How does a protein grip a surface where oily and charged side chains lie side by side? Covering nonpolar groups can favor binding, but taking water away from a charge is costly unless a partner replaces it. That is the problem posed by a largely helical site, with an adjoining loop, on a DUF968 domain-containing protein from Castellaniella. The binder is a 90-residue miniprotein. All structures here are computed, and each change in binding is predicted rather than measured.

The target, possibly a single domain of the full protein: MMFPKSKPWRSPRHRRLVASLPCAACSIVGYSQAAHPNAGKGLGTKTSDILTFPLCCDRPGVRGCHSLHDQGGKVSREERTALELKYIEKTRASMIWHEWWPAEAEAEYQAAIQPLVRVVHGEAA

The starting binder: MSLRERYREVRRAFKRKLKESPLSDDEARKALREIWREVMERDAEDGGEDSEEAAEIFFLPEEAVEFWLERVKREVEEERERERRRRRRR

Here is the predicted structure of the unmutated complex.
Amino acid sequence: MMFPKSKPWRSPRHRRLVASLPCAACSIVGYSQAAHPNAGKGLGTKTSDILTFPLCCDRPGVRGCHSLHDQGGKVSREERTALELKYIEKTRASMIWHEWWPAEAEAEYQAAIQPLVRVVHGEAA
Amino acid sequence: MSLRERYREVRRAFKRKLKESPLSDDEARKALREIWREVMERDAEDGGEDSEEAAEIFFLPEEAVEFWLERVKREVEEERERERRRRRRR
Repeated sequence: MMFPKSKPWRSPRHRRLVASLPCAACSIVGYSQAAHPNAGKGLGTKTSDILTFPLCCDRPGVRGCHSLHDQGGKVSREERTALELKYIEKTRASMIWHEWWPAEAEAEYQAAIQPLVRVVHGEAA
Repeated sequence: MSLRERYREVRRAFKRKLKESPLSDDEARKALREIWREVMERDAEDGGEDSEEAAEIFFLPEEAVEFWLERVKREVEEERERERRRRRRR
């Protein structure tokens, strides 16, 4: 991978709030981790915390939705990226509803989300 | 108006809309998008910005529309139930 010098936006507080939300995939409460989208991994370390979404962790005898999402092989990259965009959009809506989404978060979101939007909605003609 | 105040205004205006009119889910979704756009554009001036792209940025994605619709409808139903109890008691 190329070695970009810019640092992604990081907010431990934001990740904690995301982790307090129900799992975006299965809705279980109390087990979520703030998951970063896989769509950014091909760009080095460009995974803004603003793009995290809640997915539940592994537990004894239970494979969490976070591990299942990261495992790969179940869906195409395009399908996974579309799913990630849906989780991110739902997470933003929930954060706004809880009043956890200040102007700084919106500014970071609008900048960070554009590559995913272009991939999912196709700027290719 | 701050972004937080705009979110609160959208929530309040949408709740008022649902209480005043019986709307289908599709009508409610359309109303929410219209309220969102109007509130988010309220203090923005048209000068210097790409208005078409700005409108896209302020537009609610489908997942957000469904989330807000579900939450506001729940609040309205709870208020209607309280009002029905008061009216039966007079």

Each round mutates the running best and is judged against it. Mutations are always in the binder, and residue numbers refer to the sequences shown.

Round 1. What does Y7L, in the binder's first helix, do to binding?

Prediction: A loss. Tyr7 lies against the target's Ile96 and Trp101, whereas the leucine variant cannot be placed on the target with confidence. Leucine is hydrophobic too, but it is shorter and has no flat ring, so it may fail to span this patch. The starting design remains the running best.

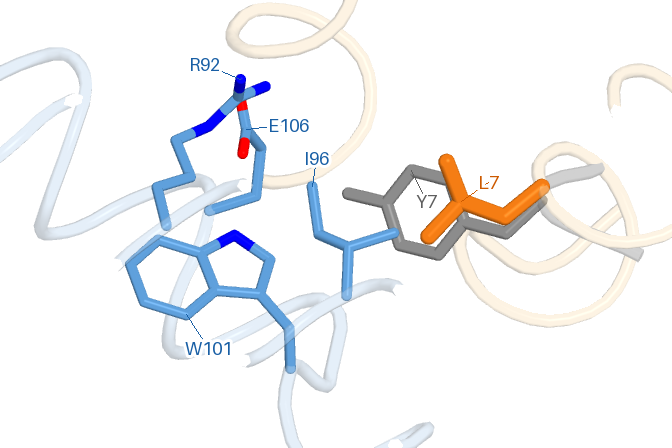
Y7L laid onto the earlier pose near target Arg92, Ile96, Trp101 and Glu106, with the old side chain gray, the new one orange and target residues blue. Dashes in these pictures mark polar contacts in a single prediction; the text follows the consensus of the predictions, so the two can differ.

Round 2. How does the binder respond to R71F/V72G in its fourth helix?

Prediction: Affinity is expected to decrease. Arg71 and Val72 both rest on the target's Trp97, and no reliable binding arrangement emerges once they are replaced. Phenylalanine lacks arginine's flexibility and charge, while glycine removes a side chain and tends to weaken helices. Either could be responsible, and neither is kept.

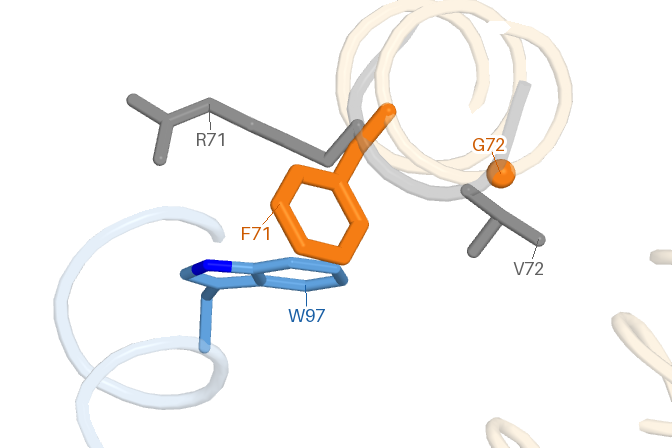
R71F/V72G laid onto the earlier pose beside target Trp97.

Round 3. What follows from E56Q/F67Y, in the third and fourth helices?

Prediction: Essentially no change. Like Phe67, the new tyrosine covers the target's Ala93, Ser94 and Trp97, and it adds a hydrogen bond to Ser94. Gln56 grazes target Gln110, where Glu56 had no lasting contact. Meanwhile, the binder's Glu63 leaves target Lys90 and sits near the like charge of target Glu89. These effects may cancel, and the running best is unchanged.

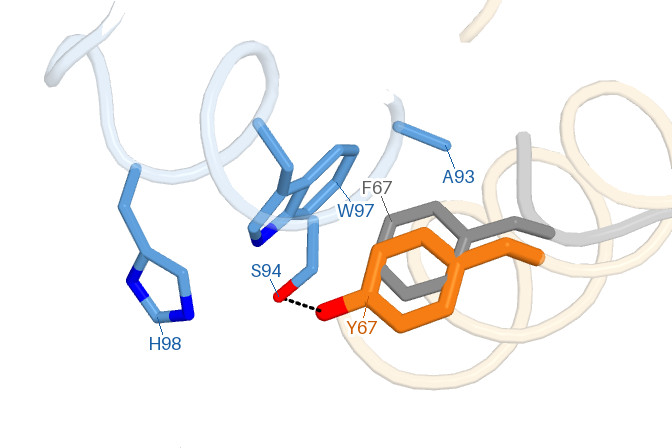
F67Y with target Ala93, Ser94, Trp97 and His98.

Round 4. What is the effect of R4H/L60I, in the first helix and a loop?

Prediction: A gain. Arg4 only brushes the target's Glu99, but His4 settles against Glu99, Trp101 and Pro102 and hydrogen-bonds to the Trp101 backbone. A compact ring with polar nitrogens seems well suited to this target loop, which offers both nonpolar surface and backbone partners. Position 60 has no persistent contact before or after, and the binder's Glu63 loses touch with target Lys90. Histidine is the more visible explanation, but the mutations are not separated. Both enter the running best.

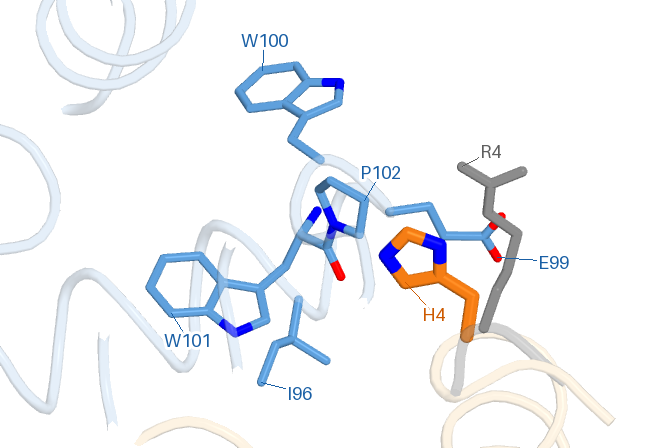
R4H with target Ile96, Glu99, Trp100, Trp101 and Pro102.

Round 5. Where does E56A/F67W leave the design?

Prediction: Affinity falls sharply in the model, and the binder's placement becomes uncertain. Glu56 only skims target Gln110 in the running best, while Phe67 sits closely over target Ala93, Ser94 and Trp97. Tryptophan's double ring may be too large for that spot, although the alanine could also contribute. The pair is dropped.

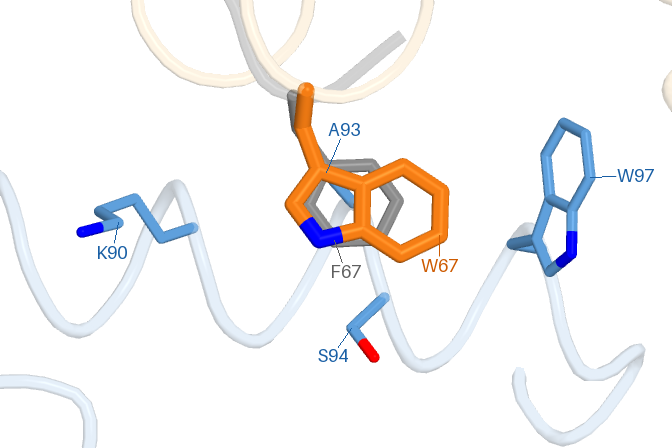
F67W with target Lys90, Ala93, Ser94 and Trp97.

Round 6. What happens with W68F, in the fourth helix?

Prediction: The computed affinity increases. Phe68 keeps the contact that Trp68 makes with the target's Trp97, and the new contacts appear in the binder's first helix: Leu3 and His4 reach target Ile96, and Tyr7 reaches target Ala93. The smaller ring may let that helix settle closer to the target. As the only mutation in this round, W68F earns the credit and joins the running best.

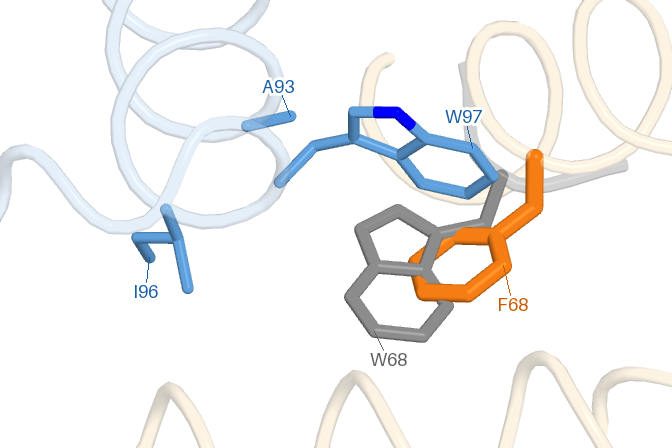
W68F with target Ala93, Ile96 and Trp97.

Round 7. How does E53Q/A55R, in the third helix, affect binding?

Prediction: The result is a predicted gain. Neither position has a lasting contact with the target before or after, so the contacts do not explain it. The pair makes the binder more positive, which could alter its own stability or its attraction to the target's acidic residues, but that is conjecture. Both mutations are carried forward.

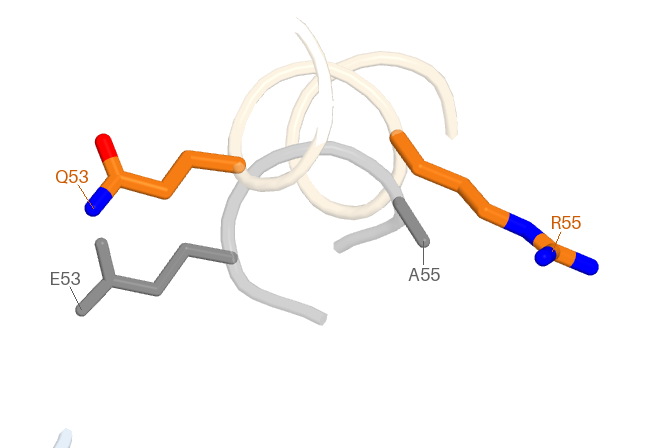
E53Q/A55R, with no target residue near enough to be drawn.

Round 8. What comes of F67K/E75L, both in the fourth helix?

Prediction: A large loss, with no dependable model of the complex. Phe67 and Glu75 both touch the target's Trp97 in the running best. Lysine replaces the ring over target Ala93 and Ser94 with a flexible, charged chain that may be costly to bury, while leucine removes a charge farther along the helix. Their separate effects are unknown, and neither is retained.

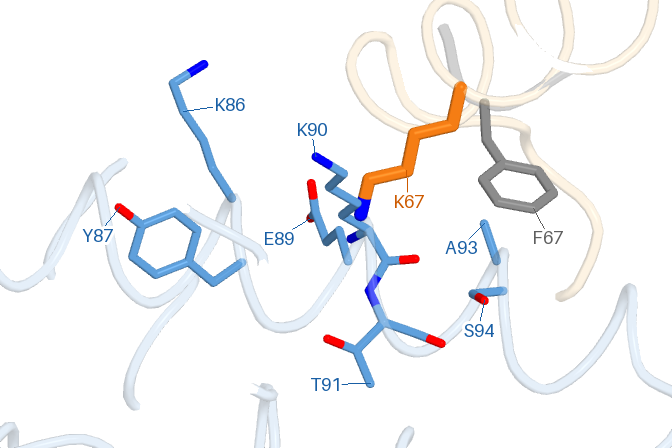
F67K laid onto the earlier pose, with target residues including Lys90, Ala93 and Ser94.

Round 9. How does the design fare with H4Y/E63D?

Prediction: Modelled affinity decreases steeply, and the binder adopts a different pose. Tyr4 still meets the target's Ile96 and Trp101 and now reaches Glu106, but it lacks histidine's Glu99 contact and its hydrogen bond to the Trp101 backbone. Glu63 lies along target Lys86, Glu89 and Lys90, forming a salt bridge with Lys86, whereas Asp63 merely grazes target His98. Aspartate keeps the charge but may lack the reach, though the changed pose makes cause hard to assign. The running best stands.

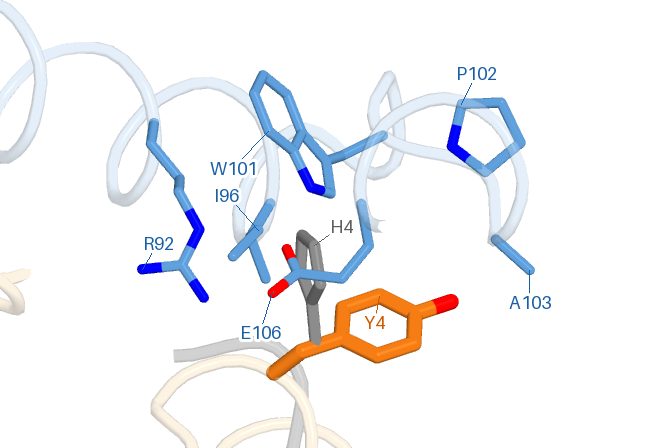
H4Y, with the old binder laid onto the new pose, near target Ile96, Trp101, Pro102 and Glu106.

Round 10. What does H4R/F68M do?

Prediction: A heavy loss is expected, and the variant finds no convincing position on the target. Arginine returns in place of the histidine that bonds to the target's Trp101 backbone, and methionine replaces a rigid ring beside target Trp97 with a flexible chain. The starting design also has Arg4 and does form a modelled complex, so suspicion falls on methionine or on the combination. Both are discarded.

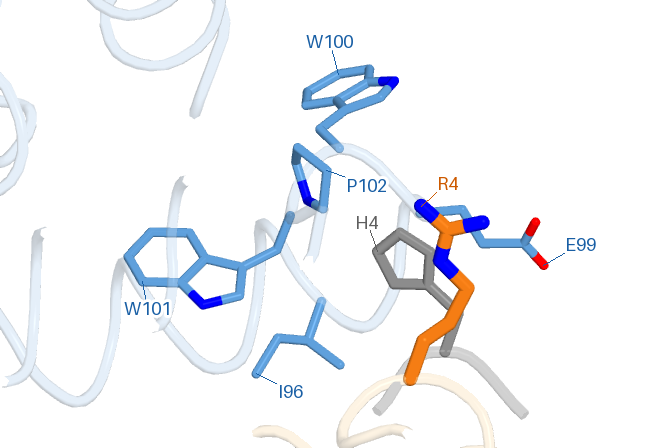
H4R with target Ile96, Glu99, Trp100, Trp101 and Pro102.

Round 11. What is the outcome of F67Y/R71F?

Prediction: Affinity drops greatly in the calculation, which yields no trustworthy pose. Phe67 and Arg71 lie one helical turn apart, and both contact the target's Trp97. Adding a hydroxyl at one and a stiff ring at the other may crowd that shared surface. This round cannot divide the blame, and the pair is set aside.

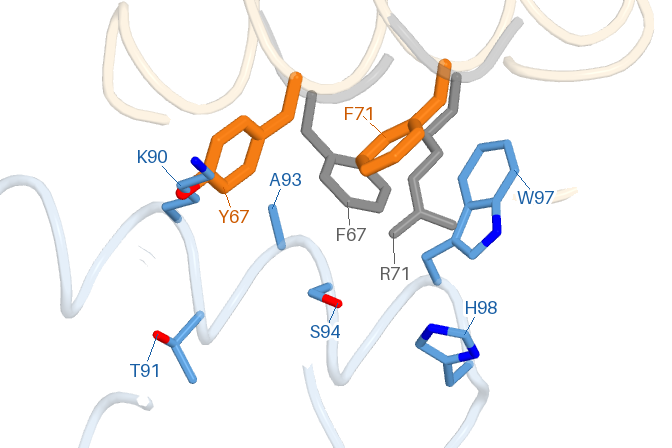
F67Y/R71F laid onto the earlier pose, with target residues including Ala93, Ser94, Trp97 and His98.

Round 12. What does F67Y do on its own?

Prediction: A large loss. Tyr67 keeps phenylalanine's contacts with the target's Ala93, Ser94 and Trp97 and again hydrogen-bonds to Ser94. However, the contacts gained in round 6 disappear: the binder's Leu3 and His4 leave Ile96, and Tyr7 leaves Ala93. Instead, His4 touches target Pro102, Tyr7 touches target Trp101, and the binder's Ile57 touches target Glu106.

The hydroxyl may disturb the fit that came with Phe68. That would be consistent with the unchanged outcome in round 3, where this fit did not yet exist, although E56Q was also present then. An extra hydrogen bond need not improve an interface, and Phe67 stays.

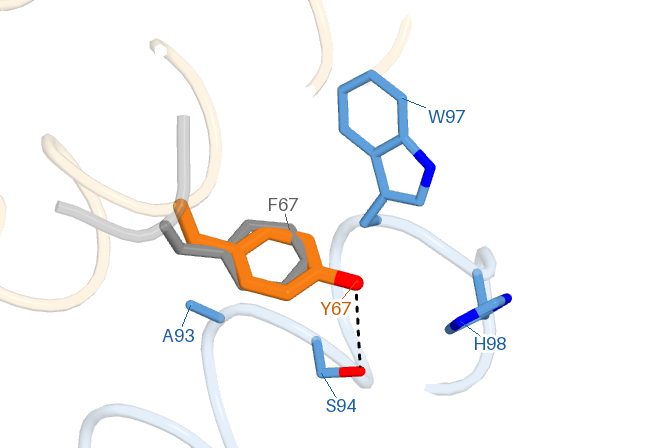
F67Y with target Ala93, Ser94, Trp97 and His98.

Round 13. How does R71F/V72G behave in the present running best?

Prediction: Here the predicted affinity decreases sharply, and the pose shifts. Phe71 takes over arginine's contact with the target's Trp97, but Gly72 hardly reaches the ring that valine rests against. The binder's Arg11 gains a hydrogen bond to the Trp97 backbone and a salt bridge with target Glu99, and Phe68 meets target Ile96. In exchange, Leu3 and His4 lose Ile96, and His4 also loses target Trp101. The new polar bonds apparently cannot repay the lost packing. As in round 2, the pair is not adopted.

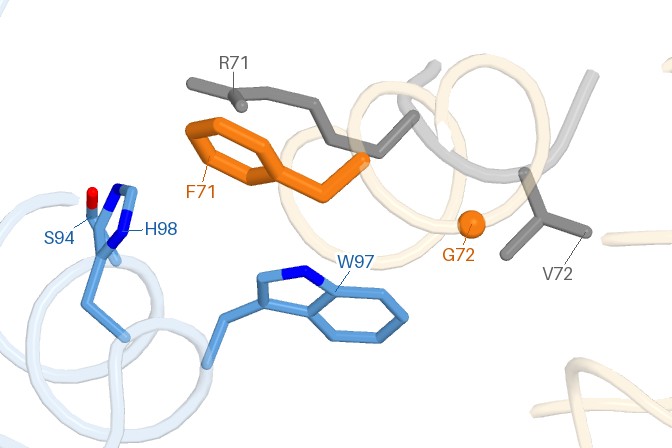
R71F/V72G with target Ser94, Trp97 and His98.

Round 14. What results from Y7M/R71F?

Prediction: The predicted loss is severe, and the way the binder sits is left unresolved. In the running best, Tyr7 spans the target's Ala93, Ile96 and Trp97, and Arg71 also leans on Trp97. Methionine may be a poor substitute for the broad ring, as leucine seems to be in round 1, but R71F accompanies a loss in every round that includes it. Neither is kept.

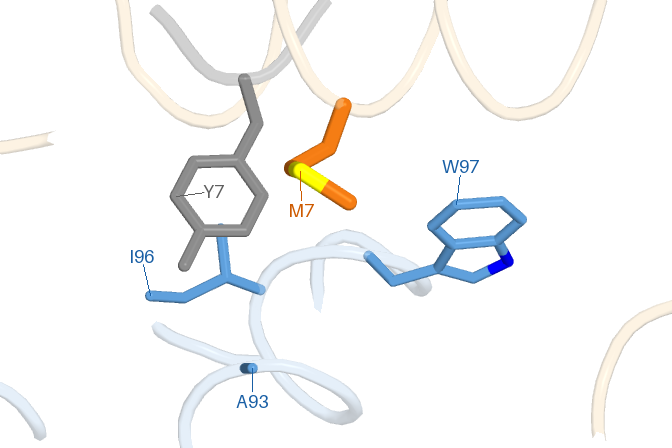
Y7M with target Ala93, Ile96 and Trp97.

Round 15. What is the effect of E63V/E75K?

Prediction: A large decrease in computed affinity, without a credible pose. Valine cannot reproduce Glu63's salt bridge to the target's Lys86, and its branched shape is less favorable in a helix. Lysine reverses the charge at position 75, beside target Trp97, and may repel the binder's own nearby arginines. Either could matter, and both glutamates remain.

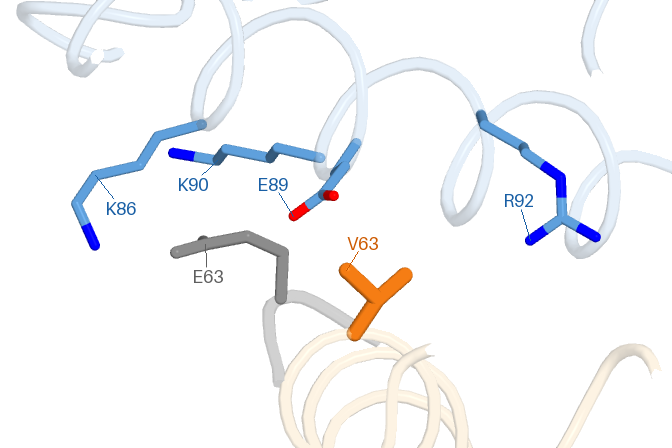
E63V laid onto the earlier pose near target Lys86, Glu89, Lys90 and Arg92.

Round 16. How does Y7I/F67M compare with the running best?

Prediction: It brings a major predicted loss, and the complex cannot be modelled reliably. Tyr7 and Phe67 both contact the target's Ala93 and Trp97, from different binder helices. Isoleucine and methionine preserve hydrophobicity but remove both flat faces, suggesting that shape matters for at least one of these positions. The running best is unchanged.

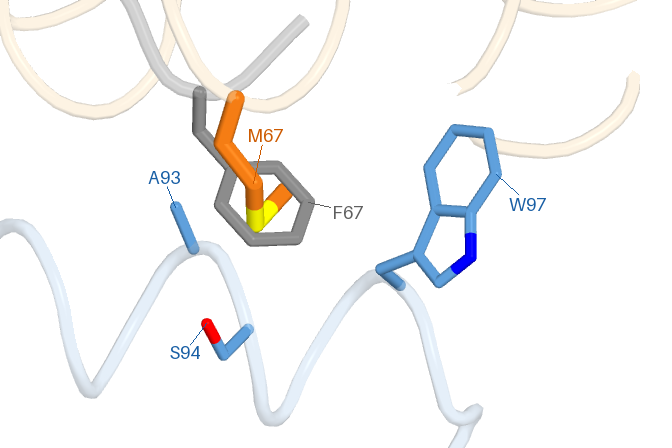
F67M with target Ala93, Ser94 and Trp97.

Round 17. What happens with F68P?

Prediction: Expected affinity falls a long way, and no well-defined pose is found. Proline removes the ring that lies against the target's Trp97. It also cannot donate a backbone hydrogen bond, so it may distort the helix that carries several other Trp97 contacts. Phe68 is retained.

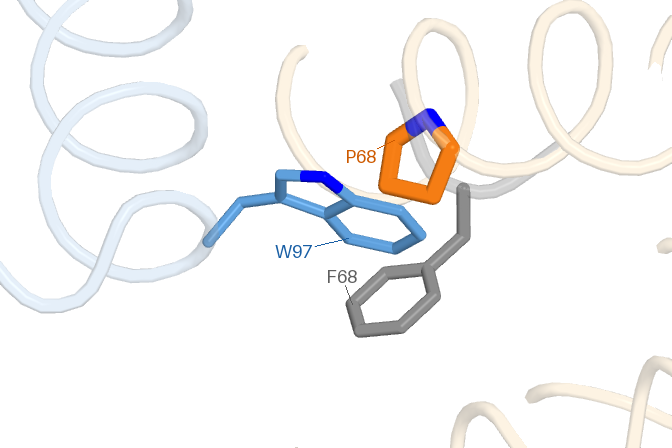
F68P laid onto the earlier pose beside target Trp97.

Round 18. What follows from F68D/E75D?

Prediction: A large loss, again with the binder's position in doubt. Both original side chains contact the target's Trp97. Asp68 would put a short, charged group against a largely nonpolar ring, and Asp75 has less reach than glutamate. Aspartate also favors helices poorly. The change at 68 is chemically more drastic, but it is not isolated, and the pair is dropped.

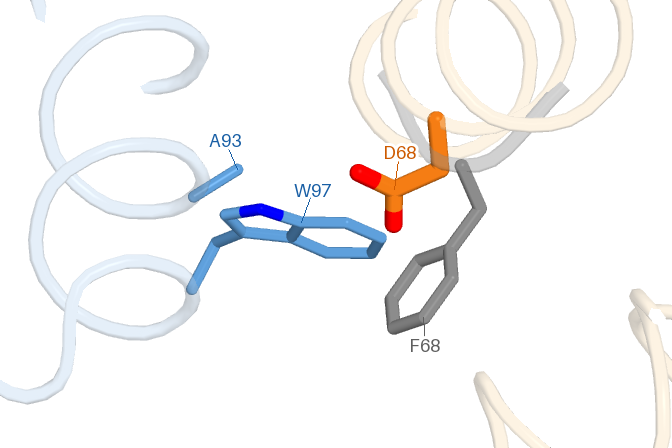
F68D laid onto the earlier pose near target Ala93 and Trp97.

The best design overall is the one from round 7, carrying R4H/E53Q/A55R/L60I/W68F. Its predicted affinity is far higher than that of the starting binder, and its interface is modelled with confidence.

Its sequence: MSLHERYREVRRAFKRKLKESPLSDDEARKALREIWREVMERDAEDGGEDSEQAREIFFIPEEAVEFFLERVKREVEEERERERRRRRRR

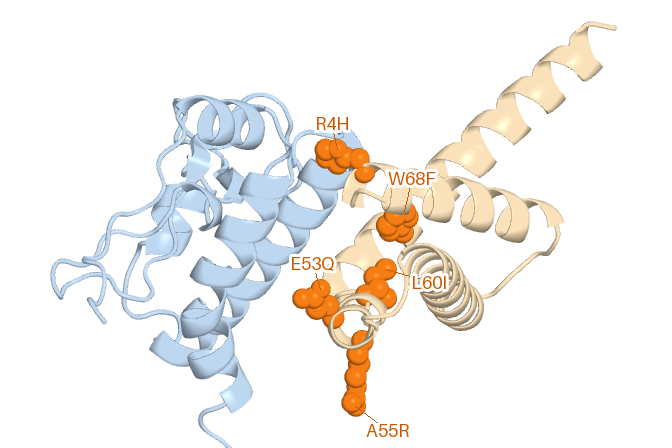
The whole final complex, with the target pale blue, the binder pale orange and side chains that differ from the start as orange spheres.

What, then, does this target want from a binder? The predictions favor surrounding its Trp97 with the binder's Tyr7, Arg11, Phe67, Phe68, Arg71, Val72 and Glu75. Single aromatic rings suit the center: tyrosine at 7 and phenylalanine at 67 and 68. They also favor keeping the binder's Leu3, His4 and Tyr7 against target Ile96, with histidine's small polar ring bonding to the target's Trp101 backbone.

At the edges, the favored design pairs binder Arg8 with target Glu99 and binder Glu63 with target Lys86. Arg8 is never varied, and the support for His4, Glu63, Arg71, Val72 and Glu75 comes only from paired mutations. Gln53, Arg55 and Ile60 accompany predicted gains without any evident role in contact.

The predictions argue against aliphatic replacements for Tyr7, extra bulk or polarity at 67, and proline or other nonaromatic residues at 68, though several of these are also tested only in pairs. Above all, they favor preserving the close fit around the target's Ile96 and Trp97 over adding a hydrogen bond or salt bridge at its expense.